# Reshaping a minibinder for NADH ubiquinone oxidoreductase

Our target is NADH ubiquinone oxidoreductase from Rhodobacterales, possibly a single domain of it.

Target sequence: MIDRFTRRGALALLIALPAALQARDMTIDDFTGDAAARWRFFTDQVMGGVSTGTLTFGTLDGEAAMQITGDVSTENRGGFVQARHDLPGGLPSDTSALRIRALGNGQRYFLHLRTSGMMLPGQYWQAGFDAGPDWSEVTLPLSAFKPSGNLVRRPPSGDTIRSVALVAYGRDHQAEVALSRIDAL

Starting binder: MEKRVKIRFTDEEWKDLFPLLRWIGDVDPDSKIENDDKNEIVIITLYKEKDLEVVLKHLKEYKIDYEILN

Predicted structure:
């Protein structure tokens, strides 16, 4: 059958792969329902920092969303506010990227991943993105996530991921960032 | 159980210690982290044996100097 479509039709099938192939995407959260129960918010105050912030859920610019607002300070060796979603079953093992739909104040924010099977559960993988004033999609390949600390490791695989966090991190700034969607690709 | 761990760190080691301290604050809100930044000492008070095991494993892996207090 495929050989009979060796002209540009076979290439068109590969190029025009329907959105149904992308329907193997797994929604991590679309921020509907009881989204507040799925996310834990905390700041560097847990370890003596002075950052402040809030996590809110609601409609923002027409989309159900989670929003961090706050004042991030690196004082007292701090420098974060974050919202974390636990993923005790992990993500599909063939996950190649995370896709987010984000809106913010033009500052740079991060996703942090934690994985099972590491000796050090405090370790994380980090990828950054800029959150502009209009809703936009950002795709963050798993291969683009960088490990914390000096240890060299392979990129995380989807089945080992145990949490994802939205983090305002690493410098003094006003945090204002929202997600309306996060998917595993 | 109540166990206190005194940690001495350098500025270079801080980047490896920070994720551990964040993790502790996340998994047990009753834990205590006392940061004496002037002397580069952190004292952690832990109430769960499994958390102590994780902390000690992390400190040993990164070769961060520590002492268990009575």
């Amino acid at each position: 059958m495929i050989d009979r479509f060796t002209r540009r039709g076979a290439l068109a099938l590969l190029i025009a792969l329907p959105a149904a192939l992308q329907a193997r995407d797994m929604t991590i959260d679309d921020f509907t329902g009881d989204a507040a129960a799925r996310w834990r918010f905390f700041t560097d105050q847990v370890m003596g920092g002075v950052s402040t912030g809030t996590l809110t859920f609601g409609t923002l610019d027409g989309e159900a969303a989670m929003q961090i607002t706050g004042d991030v300070s690196t004082e007292n060796r701090g420098g974060f506010v974050q919202a974390r979603h636990d993923l005790p079953g992990g993500l599909p093992s063939d996950t190649s990227a995370l896709r987010i739909r984000a809106l913010g104040n033009g500052q740079r924010y991060f996703l942090h991943l934690r994985t099972s099977g590491m000796m050090l559960p405090g370790q994380y993988w980090q990828a950054g993105f800029d959150a502009g004033p209009d809703w936009s999609e950002v795709t963050l390949p798993l291969s683009a996530f960088k490990p914390s600390g000096n240890l060299v490791r392979r990129p995380p695989s989807g089945d080992t991921i145990r949490s994802v966090a939205l983090v305002a991190y690493g410098r003094d700034h006003q945090a204002e960032v929202a997600l309306s969607r996060i998917d595993a690709l | 159980m109540e166990k206190r761990v005194k940690i001495r760190f350098t500025d270079e080691e801080w980047k490896d210690l920070f994720p551990l301290l964040r993790w502790i604050g996340d998994v047990d809100p009753d834990s205590k982290i006392e940061n004496d930044d002037k002397n580069e000492i952190v004292i952690i008070t832990l109430y769960k044996e499994k958390d102590l095991e994780v902390v000690l494993k992390h400190l040993k892996e990164y070769k961060i100097d520590y002492e268990i207090l009575n």

Every structure and binding change we discuss is a computational prediction, and none has been measured.

## Step 1: V54D

We begin in the binder's second helix with V54D, which is predicted to stabilize the complex. Aspartate rests against target Pro121, as valine did, while binder Lys57 gains a hydrogen bond to the backbone of target Met119. The benefit may therefore be indirect. This becomes the parent sequence, the design we build on and compare against.

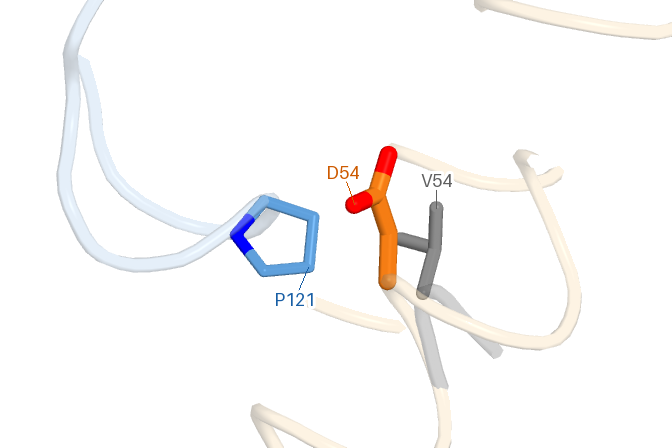
V54D beside target Pro121, with the old side chain gray, the new one orange and the target blue. Here and below, any dashes link polar atoms that lie close in one sampled model; a bond that most other predictions lack is treated as absent in the text.

## Step 2: Y62F

With Y62F, the modelled interaction gets stronger. Either ring on this second-helix residue meets target Leu120, but shedding the hydroxyl probably suits that greasy neighbor. We keep it.

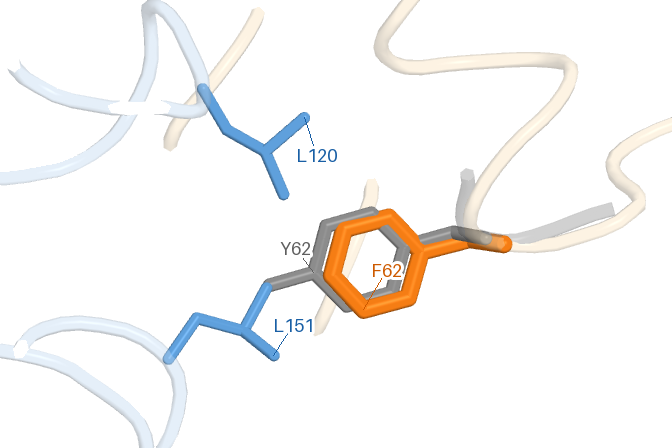
Y62F with target Leu120 and Leu151.

## Step 3: F18I and R22Y

In the first helix, F18I and R22Y are predicted to destabilize the complex severely. Binder Phe18 had nestled among target Met47, Gly78, Phe80 and Tyr169, while binder Arg22 hydrogen-bonded to target Gln82 and His112. Now the binder cannot be placed reliably. Isoleucine may not fill the ring's space, though either substitution could be responsible.

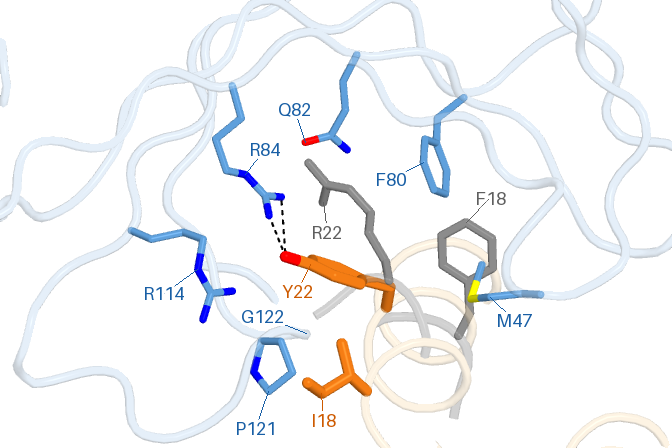
F18I and R22Y near target Met47, Phe80 and Gln82.

## Step 4: P19N and L21F

Pair P19N with L21F, and the modelled interaction stays about the same. These first-helix positions still touch target Gly122 and Met47, respectively, so the replacements seem to do similar jobs. The parent sequence stands.

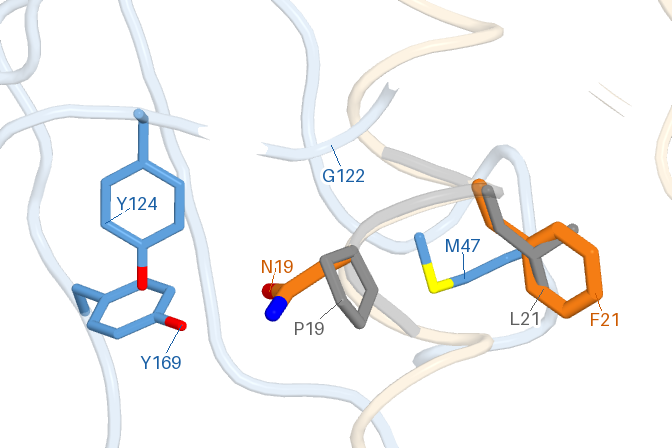
P19N and L21F with target Met47 and Gly122.

## Step 5: R22M, E40M and H58E

Together, R22M, E40M and H58E make the modelled interaction stronger. Binder Met22 gives up arginine's hydrogen bonds but lies against target Phe80, His112 and Tyr124, and it removes a positive charge near target Arg114, plausibly easing repulsion. On the binder's third strand, Met40 forfeits a salt bridge to target Arg77. In the second helix, position 58 leaves target Pro121 for Leu120 and a hydrogen bond to the backbone of Gly122. We cannot divide the credit, and all three go forward.

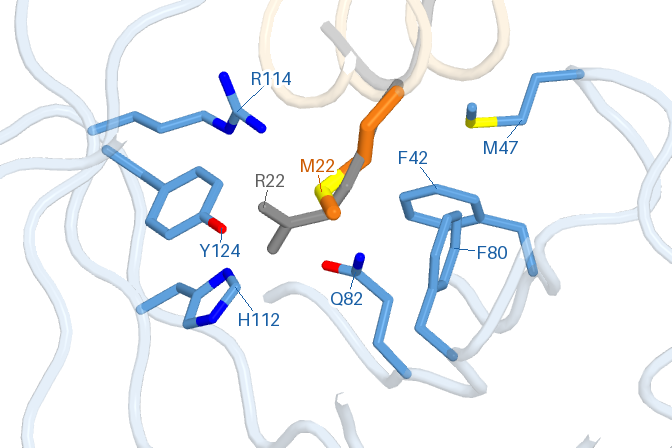
R22M among target Phe80, His112, Arg114 and Tyr124.

## Step 6: I44L

I44L leaves predicted stability essentially unchanged. Neither side chain at this third-strand position keeps contact with the target. Other binder residues pick up target Gln123 without evident benefit, so we retain isoleucine.

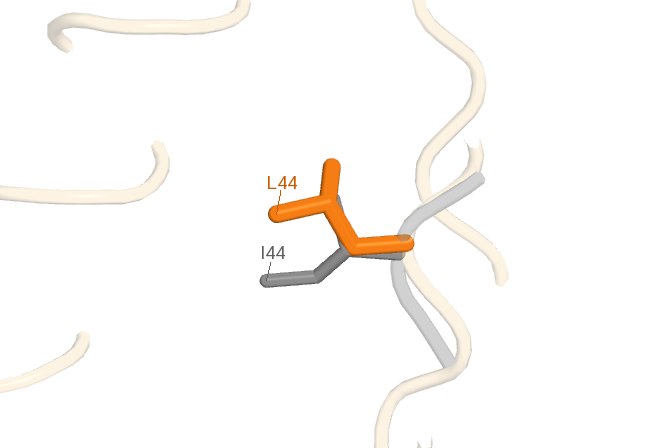
I44L, with no target residue near enough to draw.

## Step 7: F9I, L20M and F62E

The modelled interaction gets much weaker with F9I, L20M and F62E, and no dependable arrangement emerges. In the parent sequence, first-strand Phe9 leans on target Arg77, first-helix Leu20 grazes target Gly122, and Phe62 meets target Leu120 and Leu151. Putting a charge against those leucines is a likely cost, though we haven't isolated it.

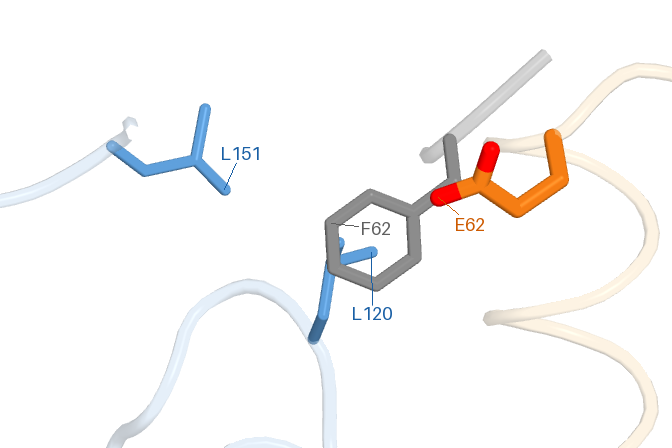
F62E beside target Leu120 and Leu151.

## Step 8: G25K and N35Y

G25K and N35Y are predicted to destabilize the complex greatly. Position 25, in the first helix, remains at the fringe of the interface. On the second strand, tyrosine trades asparagine's hydrogen bond to the target's Asn76 backbone for one to its Met47 backbone. The binder shifts, perhaps to accommodate the added bulk, and its Trp14 loses target Met47. We keep neither.

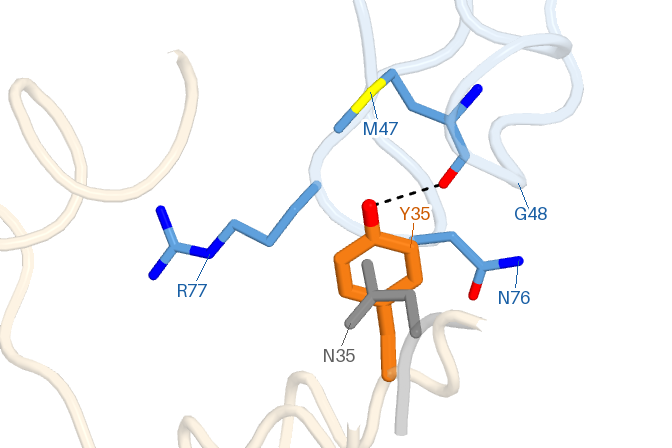
N35Y with target Met47, Asn76 and Arg77.

## Step 9: N35I, M40F and D54Q

Combine N35I, M40F and D54Q, and the modelled interaction weakens sharply. Previously, binder Asn35 bonded to the backbone of target Asn76, Met40 brushed target Arg77, and Asp54 met target Pro121. The variant has no trustworthy placement, so contacts cannot tell us why.

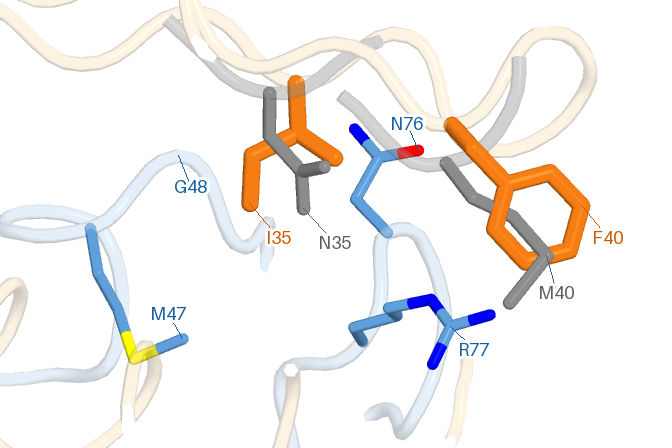
N35I and M40F near target Asn76 and Arg77.

## Step 10: K15D

On its own, K15D is predicted to destabilize the complex severely, leaving the binder's position uncertain. This first-helix lysine only skims target Gly149 and Asn150, which hardly explains the loss. Perhaps another negative charge is unwelcome beside the binder's Asp11, Glu12 and Asp16.

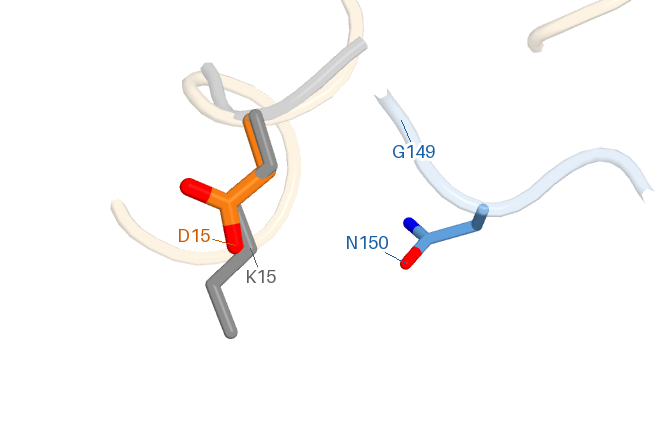
K15D beside target Gly149 and Asn150.

## Step 11: L21K, W23F and D26Y

L21K, W23F and D26Y give a far weaker modelled interaction, with the binder docked differently. In the parent sequence's first helix, Leu21 covers target Met47, Trp23 lies against target Arg114, Pro121 and Gly122, and Asp26 forms salt bridges with target Arg40 and Arg84. Now Lys21 faces target Tyr124 and Ser148, Phe23 takes target Met47, and Tyr26 scarcely reaches anything. Charging a hydrophobic contact while removing the salt bridges probably undermines the original fit.

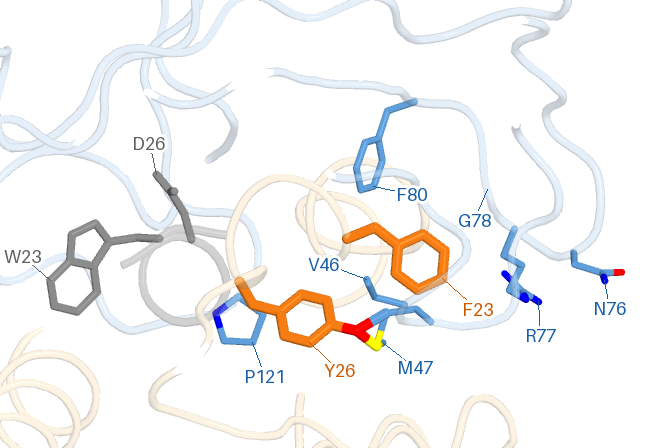
D26Y and W23F, with the old binder laid onto the new pose, near target Val46 and Met47.

## Step 12: L21V

With L21V, the modelled interaction gets weaker. Valine still reaches target Met47, but it is shorter and branches at the beta carbon, which may suit both this contact and the helix less well. Leucine stays.

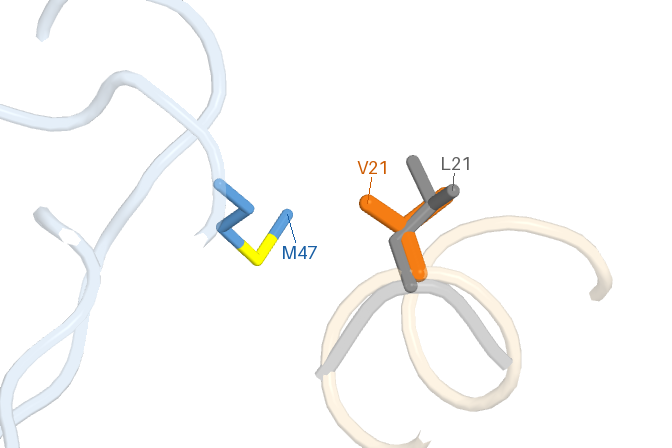
L21V against target Met47.

## Step 13: D16N and N35V

D16N and N35V are predicted to stabilize the complex. In the binder's first helix, Asn16 loses aspartate's hydrogen bond to the side chain of target Asn150, keeps the one to its backbone, and bonds through its own backbone to target Gln123. Binder Val35 settles against target Asn76 and Arg77, now using its backbone to bond with Asn76. Broader contact with these loops may explain the gain, and both join the parent sequence.

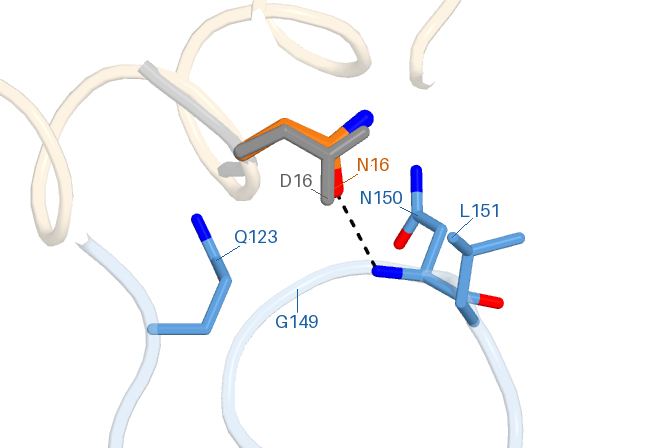
D16N with target Gln123 and Asn150.

## Step 14: F18K, D26G and Y66F

The modelled interaction weakens under F18K, D26G and Y66F. Binder Lys18 replaces the ring's hydrophobic contacts with a hydrogen bond to the backbone of target Gly78. Binder Gly26 offers target Arg40 and Arg84 backbone hydrogen bonds but no salt bridges. Either loss could matter, whereas binder loop position 66 has no lasting contact before or after.

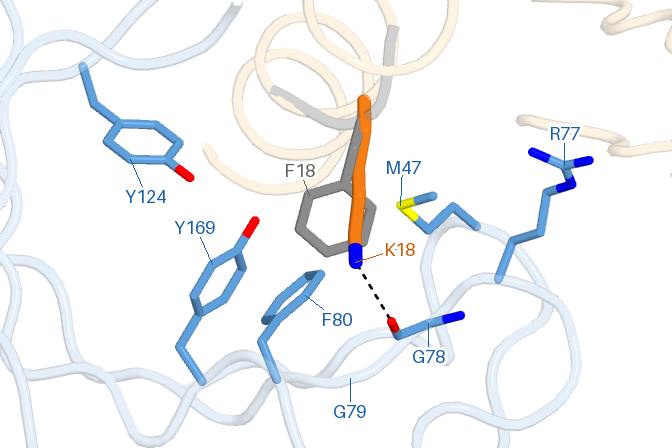
F18K among target Met47, Gly78, Phe80 and Tyr169.

## Step 15: E12D, L20V and M22A

E12D, L20V and M22A, all in the first helix, are predicted to destabilize the complex greatly, and no convincing binding mode remains. Alanine probably cannot span the target's Phe80, His112 and Tyr124 as methionine did, and aspartate may fall short of target Asn150, glutamate's hydrogen-bond partner. Binder Leu20 made only glancing contact, but valine could strain the helix.

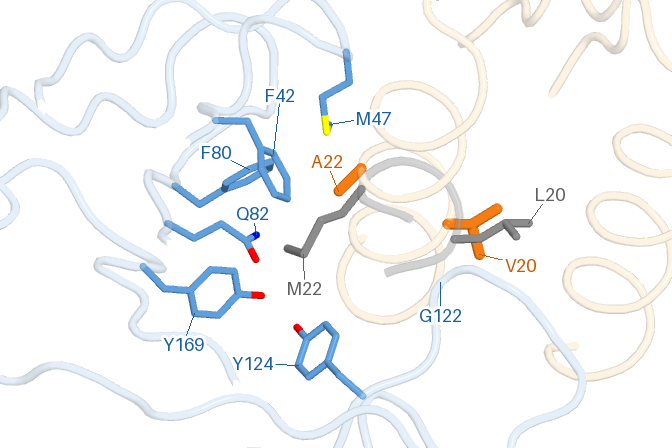
M22A and L20V near target Phe80, Gly122 and Tyr124.

## Step 16: K15D

K15D returns on the current parent sequence, and the modelled interaction gets much weaker. Aspartate only grazes target Gly149, but contacts disappear elsewhere: binder Glu12 with target Asn150, binder Met22 with target His112, and the hydrogen bond from binder Val35 to target Asn76. That suggests an indirect role for the lysine.

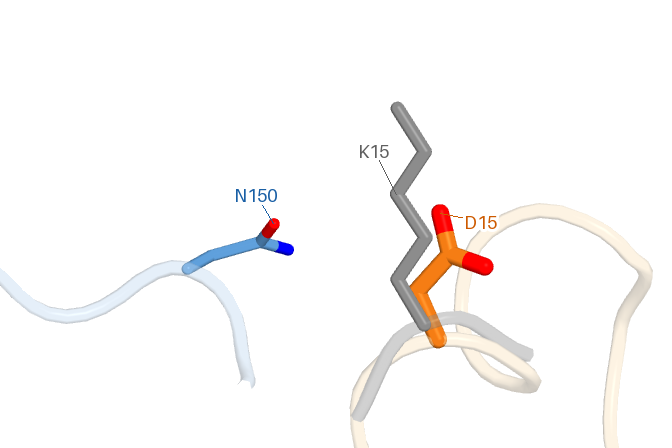
K15D near target Asn150.

## Step 17: L21I

L21I is predicted to destabilize the complex severely. Leucine sat against target Met47, yet its isomer leaves the binder without a reliable placement. Valine also lost ground while phenylalanine was tolerated, so beta branching may be the trouble, although the contacts don't explain so large an effect.

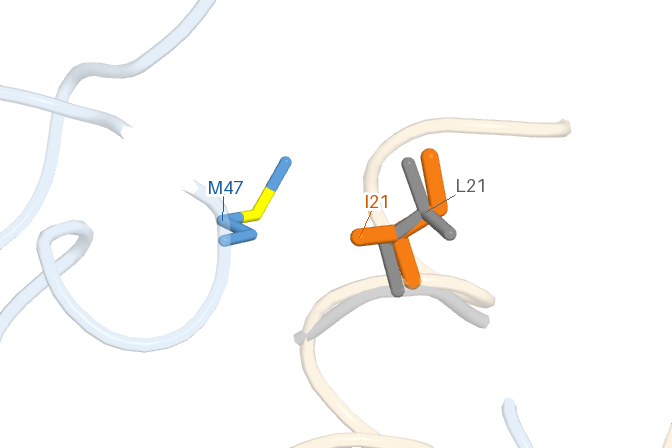
L21I beside target Met47, with the variant laid onto the earlier design's pose.

## Step 18: V35L, D54V and E58H

With V35L, D54V and E58H, the modelled interaction holds roughly steady. Binder Leu35 retains target Arg77 but not Asn76, and binder Val54 still meets target Pro121. Binder His58 touches target Gly122 without glutamate's hydrogen bonds, though new bonds from the first helix may compensate. The parent sequence is unchanged.

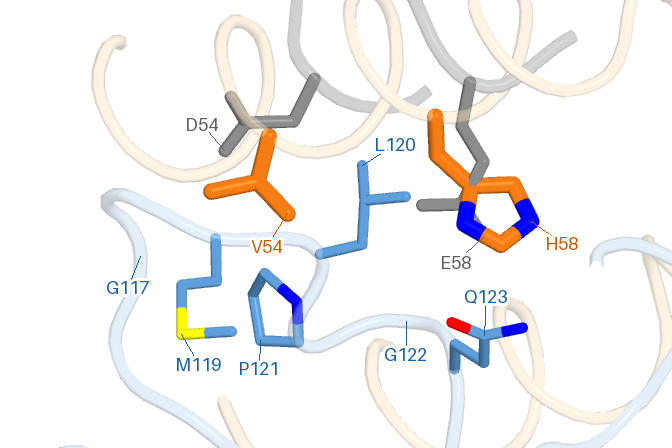
E58H and D54V near target Leu120, Pro121 and Gly122.

## What this target wants

The best design comes from step 13, with a far stronger modelled interaction than the start and a confidently predicted interface. It carries D16N, R22M, N35V, E40M, V54D, H58E and Y62F.

Final binder: MEKRVKIRFTDEEWKNLFPLLMWIGDVDPDSKIEVDDKNMIVIITLYKEKDLEDVLKELKEFKIDYEILN

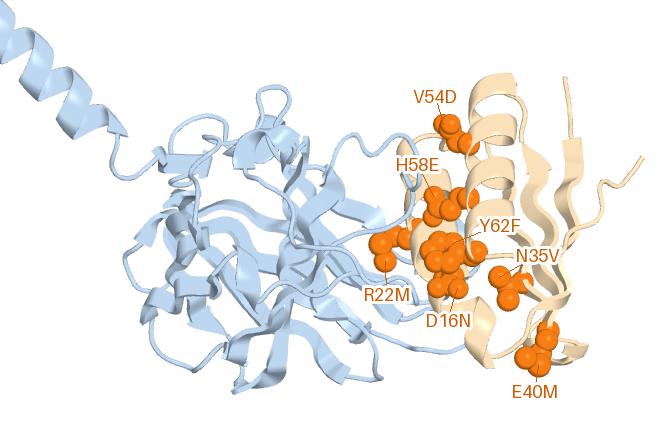
The final complex, with the target pale blue, the binder pale orange and side chains that differ from the start as orange spheres.

The predictions favor a first helix with substantial hydrophobic side chains: Trp14, Phe18 and Leu21 around target Met47, Met22 against the target's aromatic patch, and Trp23 by target Pro121. Acidic Asp26 complements target Arg40 and Arg84. Around that core, they favor binder Phe62 against target Leu120, Asn16 by target Asn150, and valine or leucine at binder position 35 beside target Arg77. Binder positions 54 and 58 appear more flexible in what they accept.

The clearest things to avoid, each predicted from single substitutions, are beta branching at binder position 21 and aspartate in place of Lys15. More tentatively, because the substitutions came in groups, the predictions discourage removing the ring at 18 or the acid at 26, shrinking 22 to alanine, or putting a charge at 62.